The target was 2,4-dihydroxyhept-2-ene-1,7-dioic acid aldolase from Pseudomonadota.

Target sequence: MLQSKAVVTTEHASKYLQQLCKHFAHKVSVDYDAARGKVDFPFGDCIMRADEAALTIECSAKTDEELARAQNVIDDHLTRFAWREKPEIAWQA

Starting nanobody, numbered sequentially along the chain: QVQLQESGGGLVQAGGSLRLSCAASAATSGIFIDGWYRQAPGKERAAAAAAYTDGSTEAADSVKGRFTISRDNAKNTVYLQMNSLKPEDTAVYYCAAFDLDGDFGSYWGQGTQVTVSS

This is the structural model for those sequences.
């Protein structure tokens, strides 16, 4: 399994985690609360953790292409939800 | 195929009102229209108003109190009511959506021009 992690500095981490998880739960299996979430995409898994300073997102997939797909989905949605502060999202292997 | 149709733009005097509409085609049942963005000449596209899956809404600070986003779920249509319009509101207004039943892709309308004359 290939993995990638992003640490997004924000005071609104729990808000974004819950928005992302609630949004994705319309289509895929999601387990979450105010501090943690797991989203089971067909192309990979994304695990989220929120504290007062950051939203941590770790995606895993079988191939580079599927991992990039998971990253892109997270990027598109988080950027849209976080339009006020436009936090930086940087993925690291 | 996701198709978004904006309407309601036009030329209006400062202080006036317009209501924009964004409708998804009937064939796109999994589409969630999440808001309105605008792009003034020479500027980046920026959020004007957002609607969320829990039914809550937000408006950008520059338009708060003047713009209201609303949703008619039966028509799969989202509206932007724009009151007390100012020349700086002049922009192309785009609606945006996600495909909740597909690949989670994001989609944009073609845009509708709003021009506010002083």
């Amino acid at each position: 399994m290939l993995q990638s992690k992003a640490v997004v500095t924000t005071e609104h981490a729990s808000k974004y985690l819950q928005q992302l998880c609630k949004h994705f739960a319309h289509k895929v299996s999601v387990d979450y609360d105010a501090a943690r979430g797991k989203v089971d995409f067909p192309f990979g898994d994304c695990i989220m953790r929120a504290d007062e300073a950051a939203l941590t997102i770790e995606c895993s997939a079988k191939t580079d292409e599927e991992l990039a797909r998971a990253q892109n989905v997270i990027d598109d949605h988080l950027t849209r939800f976080a339009w006020r502060e436009k936090p930086e999202i940087a993925w690291q292997a | 195929q996701v198709q978004l149709q904006e309407s309601g733009g036009g030329l209006v005097q400062a202080g006036g009102s317009l209501r924009l509409s964004c409708a998804a085609s009937a064939a796109t049942s999994g589409i969630f229209i999440d808001g309105w963005y605008r792009q003034a000449p020479g500027k980046e596209r920026a959020a004007a108003a957002a609607a969320y899956t829990d039914g809550s809404t937000e408006a950008a600070d520059s338009v708060k109190g003047r713009f209201t986003i609303s949703r008619d779920n039966a028509k799969n249509t989202v509206y932007l009511q724009m009151n007390s319009l100012k020349p700086e509101d002049t922009a192309v207004y785009y609606c945006a959506a996600f495909d909740l039943d597909g690949d989670f892709g994001s989609y944009w309308g073609q845009g509708t021009q709003v021009t506010v004359s002083s």

All structures and binding outcomes were predicted from modelled interfaces, not measured.

## Mutant 1: F32L, D103E, F104Y

In the starting binder, F32 touched target H23, D103 formed a salt bridge with target R69, and F104 lay against target F24, V28, F41 and V73. Together, the substitutions were predicted to be deleterious. L32 kept its contact, E103 lost the salt bridge, and Y104 exchanged target F24 for P42 and F43. Either CDR3 change may have been responsible.

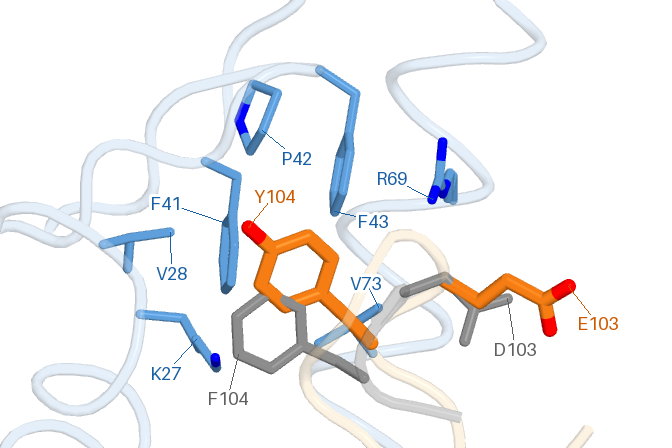
F104Y and D103E near target V28, F41, R69 and V73, with old side chains gray, new ones orange and target residues blue. Here and below, any dashes link polar atoms that lie close in one sampled model; the discussion ignores those that don't recur across predictions.

## Mutant 2: Y52D, G105P

Y52 in CDR2 contacted target F81 and hydrogen-bonded to W83, while G105 in CDR3 grazed target R69. Predicted affinity decreased sharply. The model could not place this mutant reliably, so loss of the aromatic ring and backbone restriction by proline both remained possible causes.

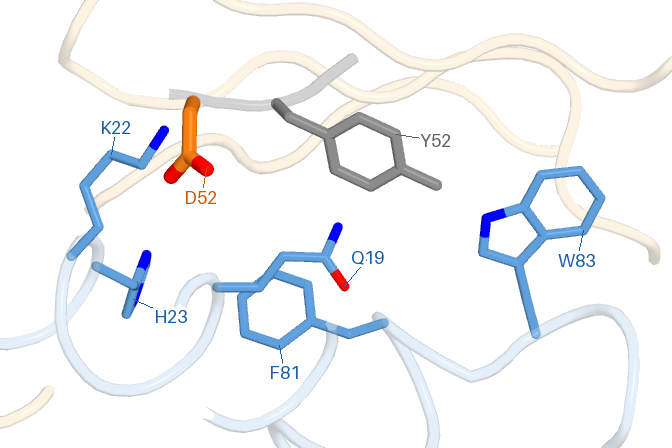
Y52D near target Q19, F81 and W83.

## Mutant 3: Y52R, D103E

These substitutions replaced the binder tyrosine beside target F81 and W83 and the aspartate paired with target R69. By the model, the mutant was less likely to bind. R52 hydrogen-bonded to the backbone of target F81, but the bonds to W83 and R69 disappeared, which probably outweighed that gain.

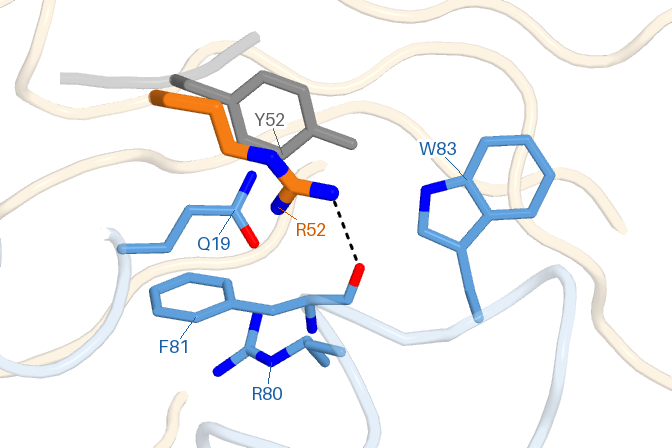
Y52R near target R80, F81 and W83.

## Mutant 4: F98S

F98 in CDR3 rested on the target helix at D76, H77 and R80. Serine was predicted to diminish binding greatly. It hydrogen-bonded to target H77 and R80, but binder D34 and Y52 also lost packing. New polar bonds apparently could not replace a large hydrophobic side chain here.

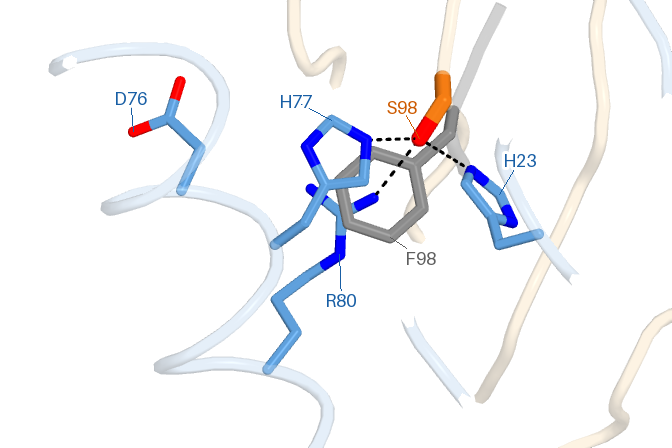
F98S near target D76, H77 and R80.

## Mutant 5: A50Y

A50 in CDR2 scarcely reached target W83. Tyrosine was predicted to be beneficial and was carried forward. Its ring met target R80, F81 and W83, probably filling space that alanine had left empty. Binder Y52 shifted from target F81 to Q19. Binder D34 and Y37 lost packing against target R80, while the binder's A97 backbone gained a hydrogen bond to it.

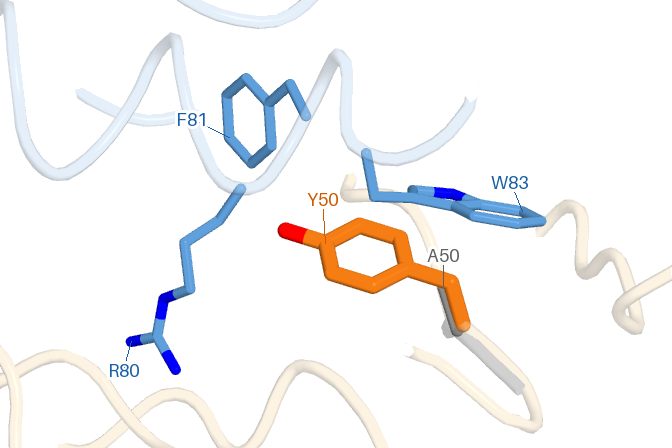
A50Y near target R80, F81 and W83.

## Mutant 6: T53D, F98L

In the A50Y design, T53 in CDR2 touched target H23, and F98 touched target H23, D76, H77 and R80. Predicted affinity increased, making this the best design so far. D53 contacted target K22 and hydrogen-bonded to H23 and H26, while L98 exchanged target D76 for F81. A carboxylate plausibly suited this lysine and histidine patch, although neither substitution was tested alone.

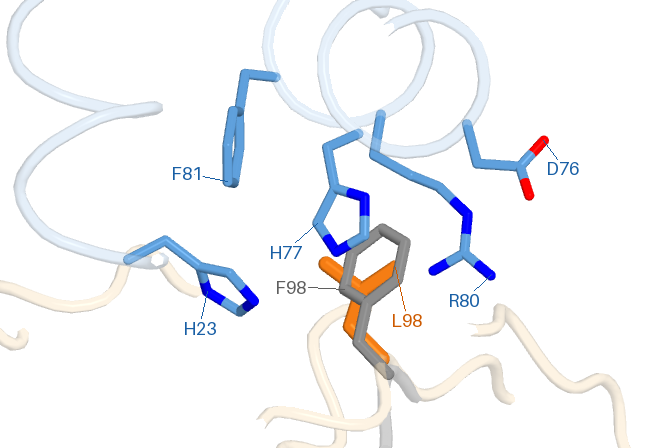
F98L near target H23, H77, R80 and F81.

## Mutant 7: D53S, E58Y

Binder D53 bonded to target H23 and H26, while E58, also in CDR2, touched target W83 and paired with R84. The substitutions were predicted to be strongly deleterious. No dependable binding geometry emerged, though removing carboxylates that faced basic target residues was a possible explanation.

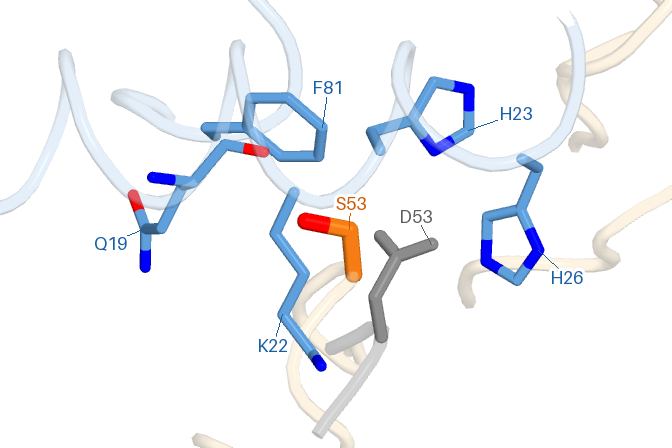
D53S overlaid on the earlier design's pose, near target K22, H23 and H26.

## Mutant 8: D53E, L98V, D99G

Binder D53 engaged target K22, H23 and H26, L98 touched target H23, H77, R80 and F81, and D99 had no stable partner. Predicted affinity decreased. E53 kept the histidine bonds and the G99 backbone bonded to target H23 and K27, but V98 no longer reached target R80 or F81. Reduced packing may have outweighed the added bonds.

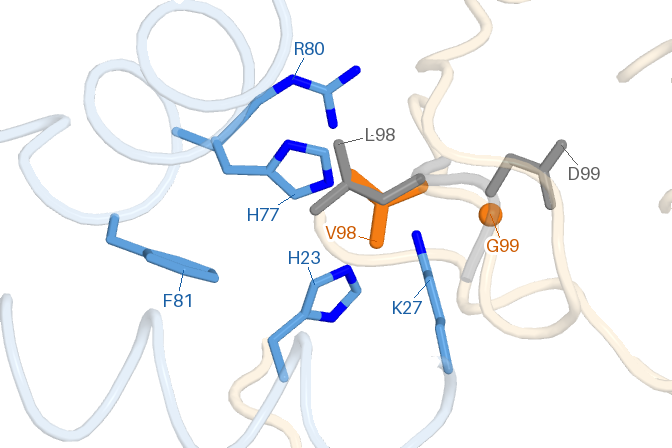
L98V and D99G near target H23, K27, H77 and R80.

## Mutant 9: D34N, Y52F, D99M

D34 in CDR1 formed a salt bridge with target R80, Y52 hydrogen-bonded to target W83, and D99 made no lasting contact. The model rated the mutant much less likely to bind. Neither N34 nor M99 engaged the target, and F52 touched target F81 without bonding to W83. The missing charge and hydroxyl were both plausible causes.

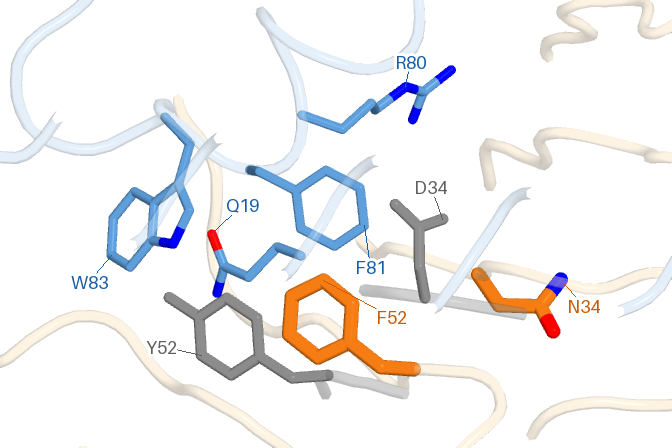
Y52F and D34N near target R80, F81 and W83.

## Mutant 10: D53S, A96I, F104L

Binder D53 bonded to the target histidines, A96 brushed target R80, and F104 sat among target F24, V28, F41, P42, F43 and V73. The combination was predicted to diminish binding severely. Its placement was too uncertain to assign contacts, although leucine may have filled the hydrophobic pocket less well.

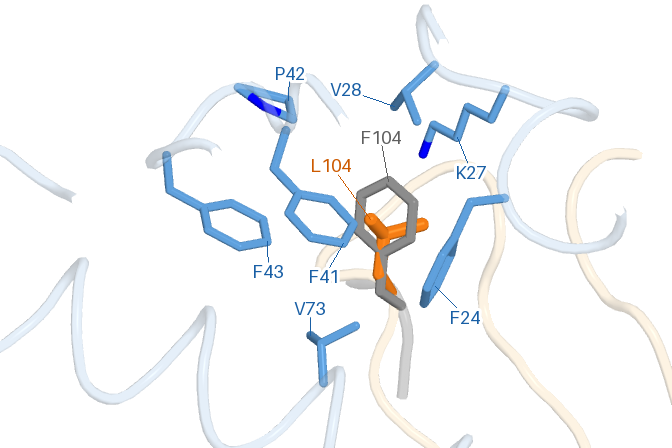
F104L near target F24, V28, F41, F43 and V73.

## Mutant 11: D53S, L98F, D103N

Binder D53 engaged target K22, H23 and H26, L98 lay between target H23 and the R80 helix, and D103 now only skimmed target R69 and V73. The mutant was predicted to be deleterious. S53 retained only target H23, F98 gained target D76 but lost H23 and F81, and N103 remained peripheral. Serine's shorter reach and lack of charge may have contributed.

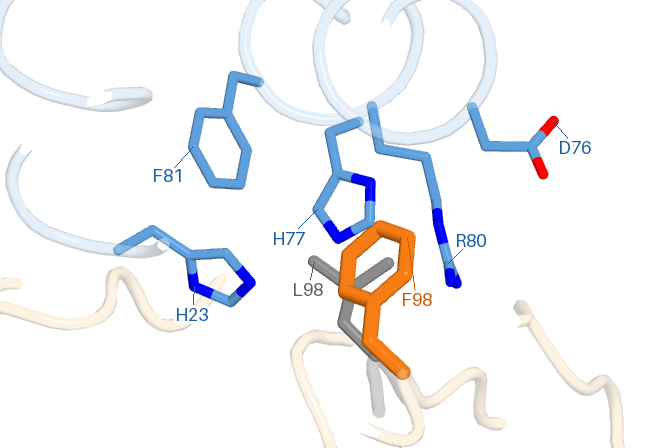
L98F near target H23, D76, H77 and R80.

## Mutant 12: Y52F, L98I

Binder Y52 touched target Q19 and bonded to W83, while L98 contacted target H23, H77, R80 and F81. Predicted affinity fell steeply. No reliable complex was obtained to explain this, but every replacement tried at position 52 removed the tyrosine hydroxyl, suggesting that it mattered. Isoleucine's different branching could also have interfered.

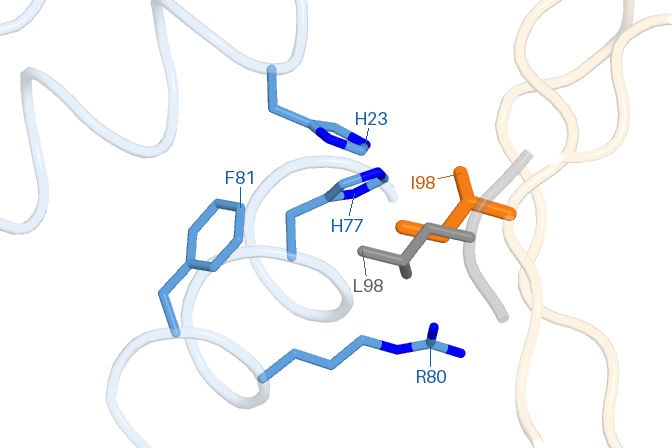
L98I near target H23, H77, R80 and F81.

## Mutant 13: Y50A, L98A

Binder Y50 and L98 jointly covered target H23, H77, R80, F81 and W83. Truncating both was predicted to be highly deleterious. A50 hardly reached target W83, and A98 kept only target H77. New hydrogen bonds from binder S106 to target D76 and R80 seemingly could not offset the lost packing.

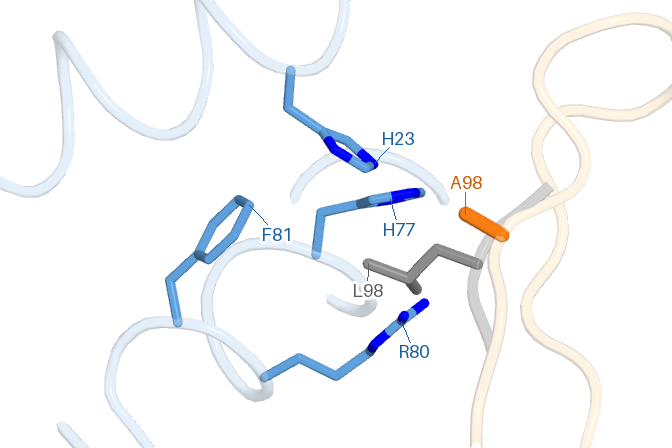
L98A near target H23, H77, R80 and F81.

## Mutant 14: D54T, S106D

D54 in CDR2 lightly touched target K22, and S106 in CDR3 rested against target D76. The pair was predicted to diminish binding. T54 contacted target Q19 and K22, and D106 formed a salt bridge with target R80. Losses elsewhere may have outweighed these gains: binder F32 and L100 left target H23, and A97 lost its bond to target R80.

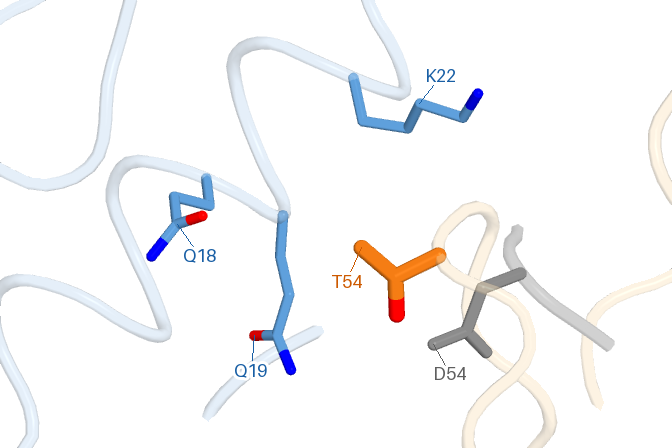
D54T near target Q18, Q19 and K22.

## Mutant 15: F32R

F32 in CDR1 lay against target H23. Arginine was predicted to be neutral and was not retained. R32 only grazed target H26, and binder D101 swapped its salt bridge with target K27 for a backbone hydrogen bond. The phenyl ring therefore appeared dispensable.

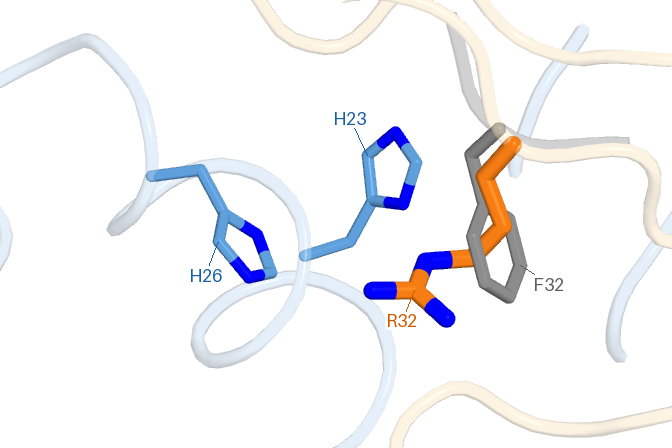
F32R near target H23 and H26.

## Mutant 16: D53Y

Binder D53 touched target K22 and hydrogen-bonded to H23 and H26. With tyrosine, predicted affinity decreased. Y53 lay against both histidines but bonded only to target H26 and no longer touched K22. This single substitution suggested that a compact carboxylate suited the patch better than an aromatic ring.

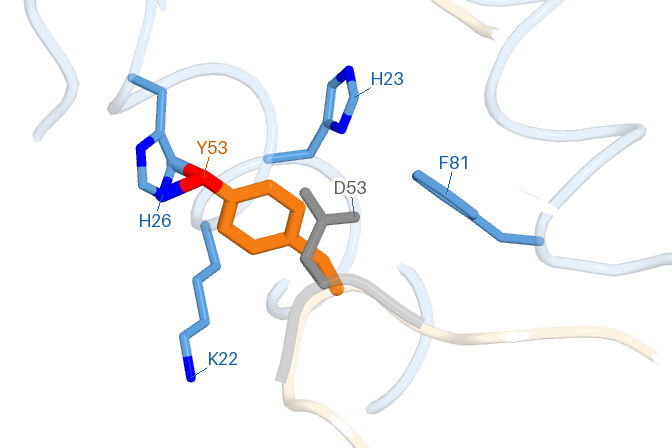
D53Y near target K22, H23 and H26.

## Mutant 17: D34E

Binder D34 was paired with target R80. Glutamate made binding less likely, by the model. The salt bridge persisted, and binder E34 and W108 gained packing against the arginine, but the binder's A97 backbone lost its bond to it. The longer side chain may have disturbed the local geometry.

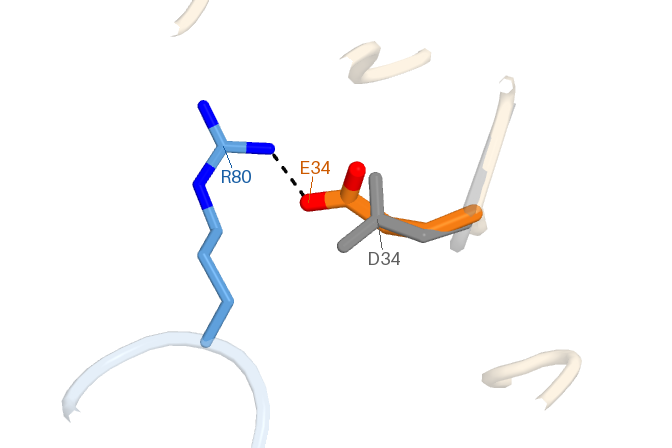
D34E beside target R80.

## Mutant 18: F32R, L98F, G102L

Binder F32 touched target H23, L98 contacted target H23, H77, R80 and F81, and G102 skimmed target R69. The combination was predicted to boost binding and was retained. R32 lay against target H23 and H26 and hydrogen-bonded to the latter, F98 exchanged target F81 for D76, and L102 stayed marginal. Because F32R alone had been neutral, the gain probably required at least one CDR3 substitution, but the contacts did not show which.

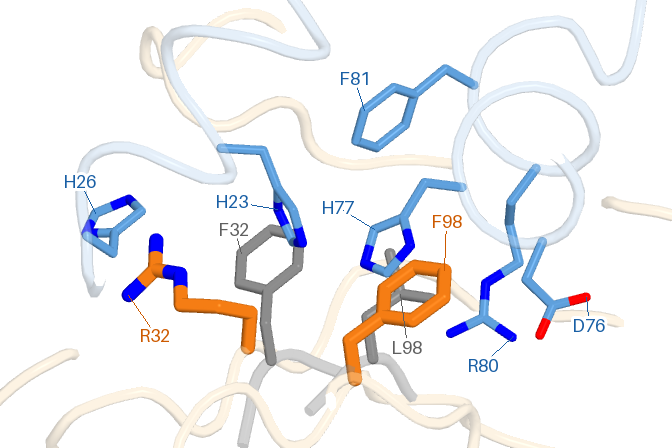
L98F and F32R near target H23, H26, D76, H77 and R80.

## Resulting design

Mutant 18 was the best overall, with predicted binding far better than that of the starting nanobody. It carried F32R, A50Y, T53D and G102L, with position 98 restored to phenylalanine.

Final sequence: QVQLQESGGGLVQAGGSLRLSCAASAATSGIRIDGWYRQAPGKERAAAAYAYDDGSTEAADSVKGRFTISRDNAKNTVYLQMNSLKPEDTAVYYCAAFDLDLDFGSYWGQGTQVTVSS

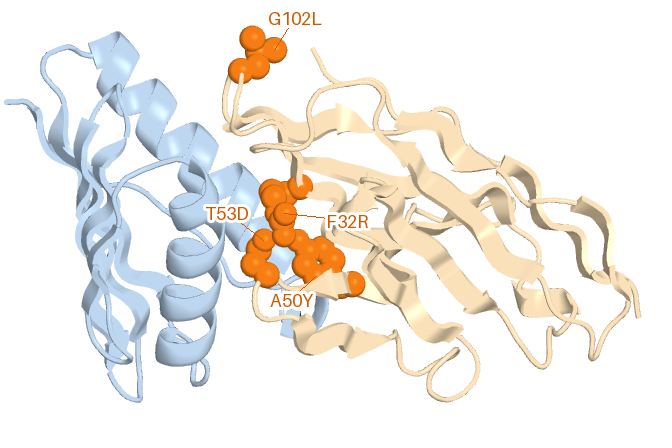
The whole final complex, with the target pale blue, the binder pale orange and side chains differing from the start shown as orange spheres.

The predictions favored large binder side chains at three sites: Y50 against target R80, F81 and W83; phenylalanine or leucine at 98 against target H23, H77 and R80; and F104 in the hydrophobic pocket around target F24 and F41.

Around these, they favored specific polar partners: binder D53 for target H23 and H26, the short carboxylate of D34 for target R80, and probably the Y52 hydroxyl for target W83. Binder E58 and D61 also paired with target R84, and D101 with target K27, while position 32 accepted phenylalanine or arginine.

The predictions disfavored small or β-branched residues at 98, tyrosine at 53 and a longer acid at 34. Mutants with S53 or with Y52 or F104 replaced also fared worse, although these changes, like most at 98, were tested only in combination. Added hydrogen bonds or salt bridges did not reliably raise predicted affinity when existing packing was lost.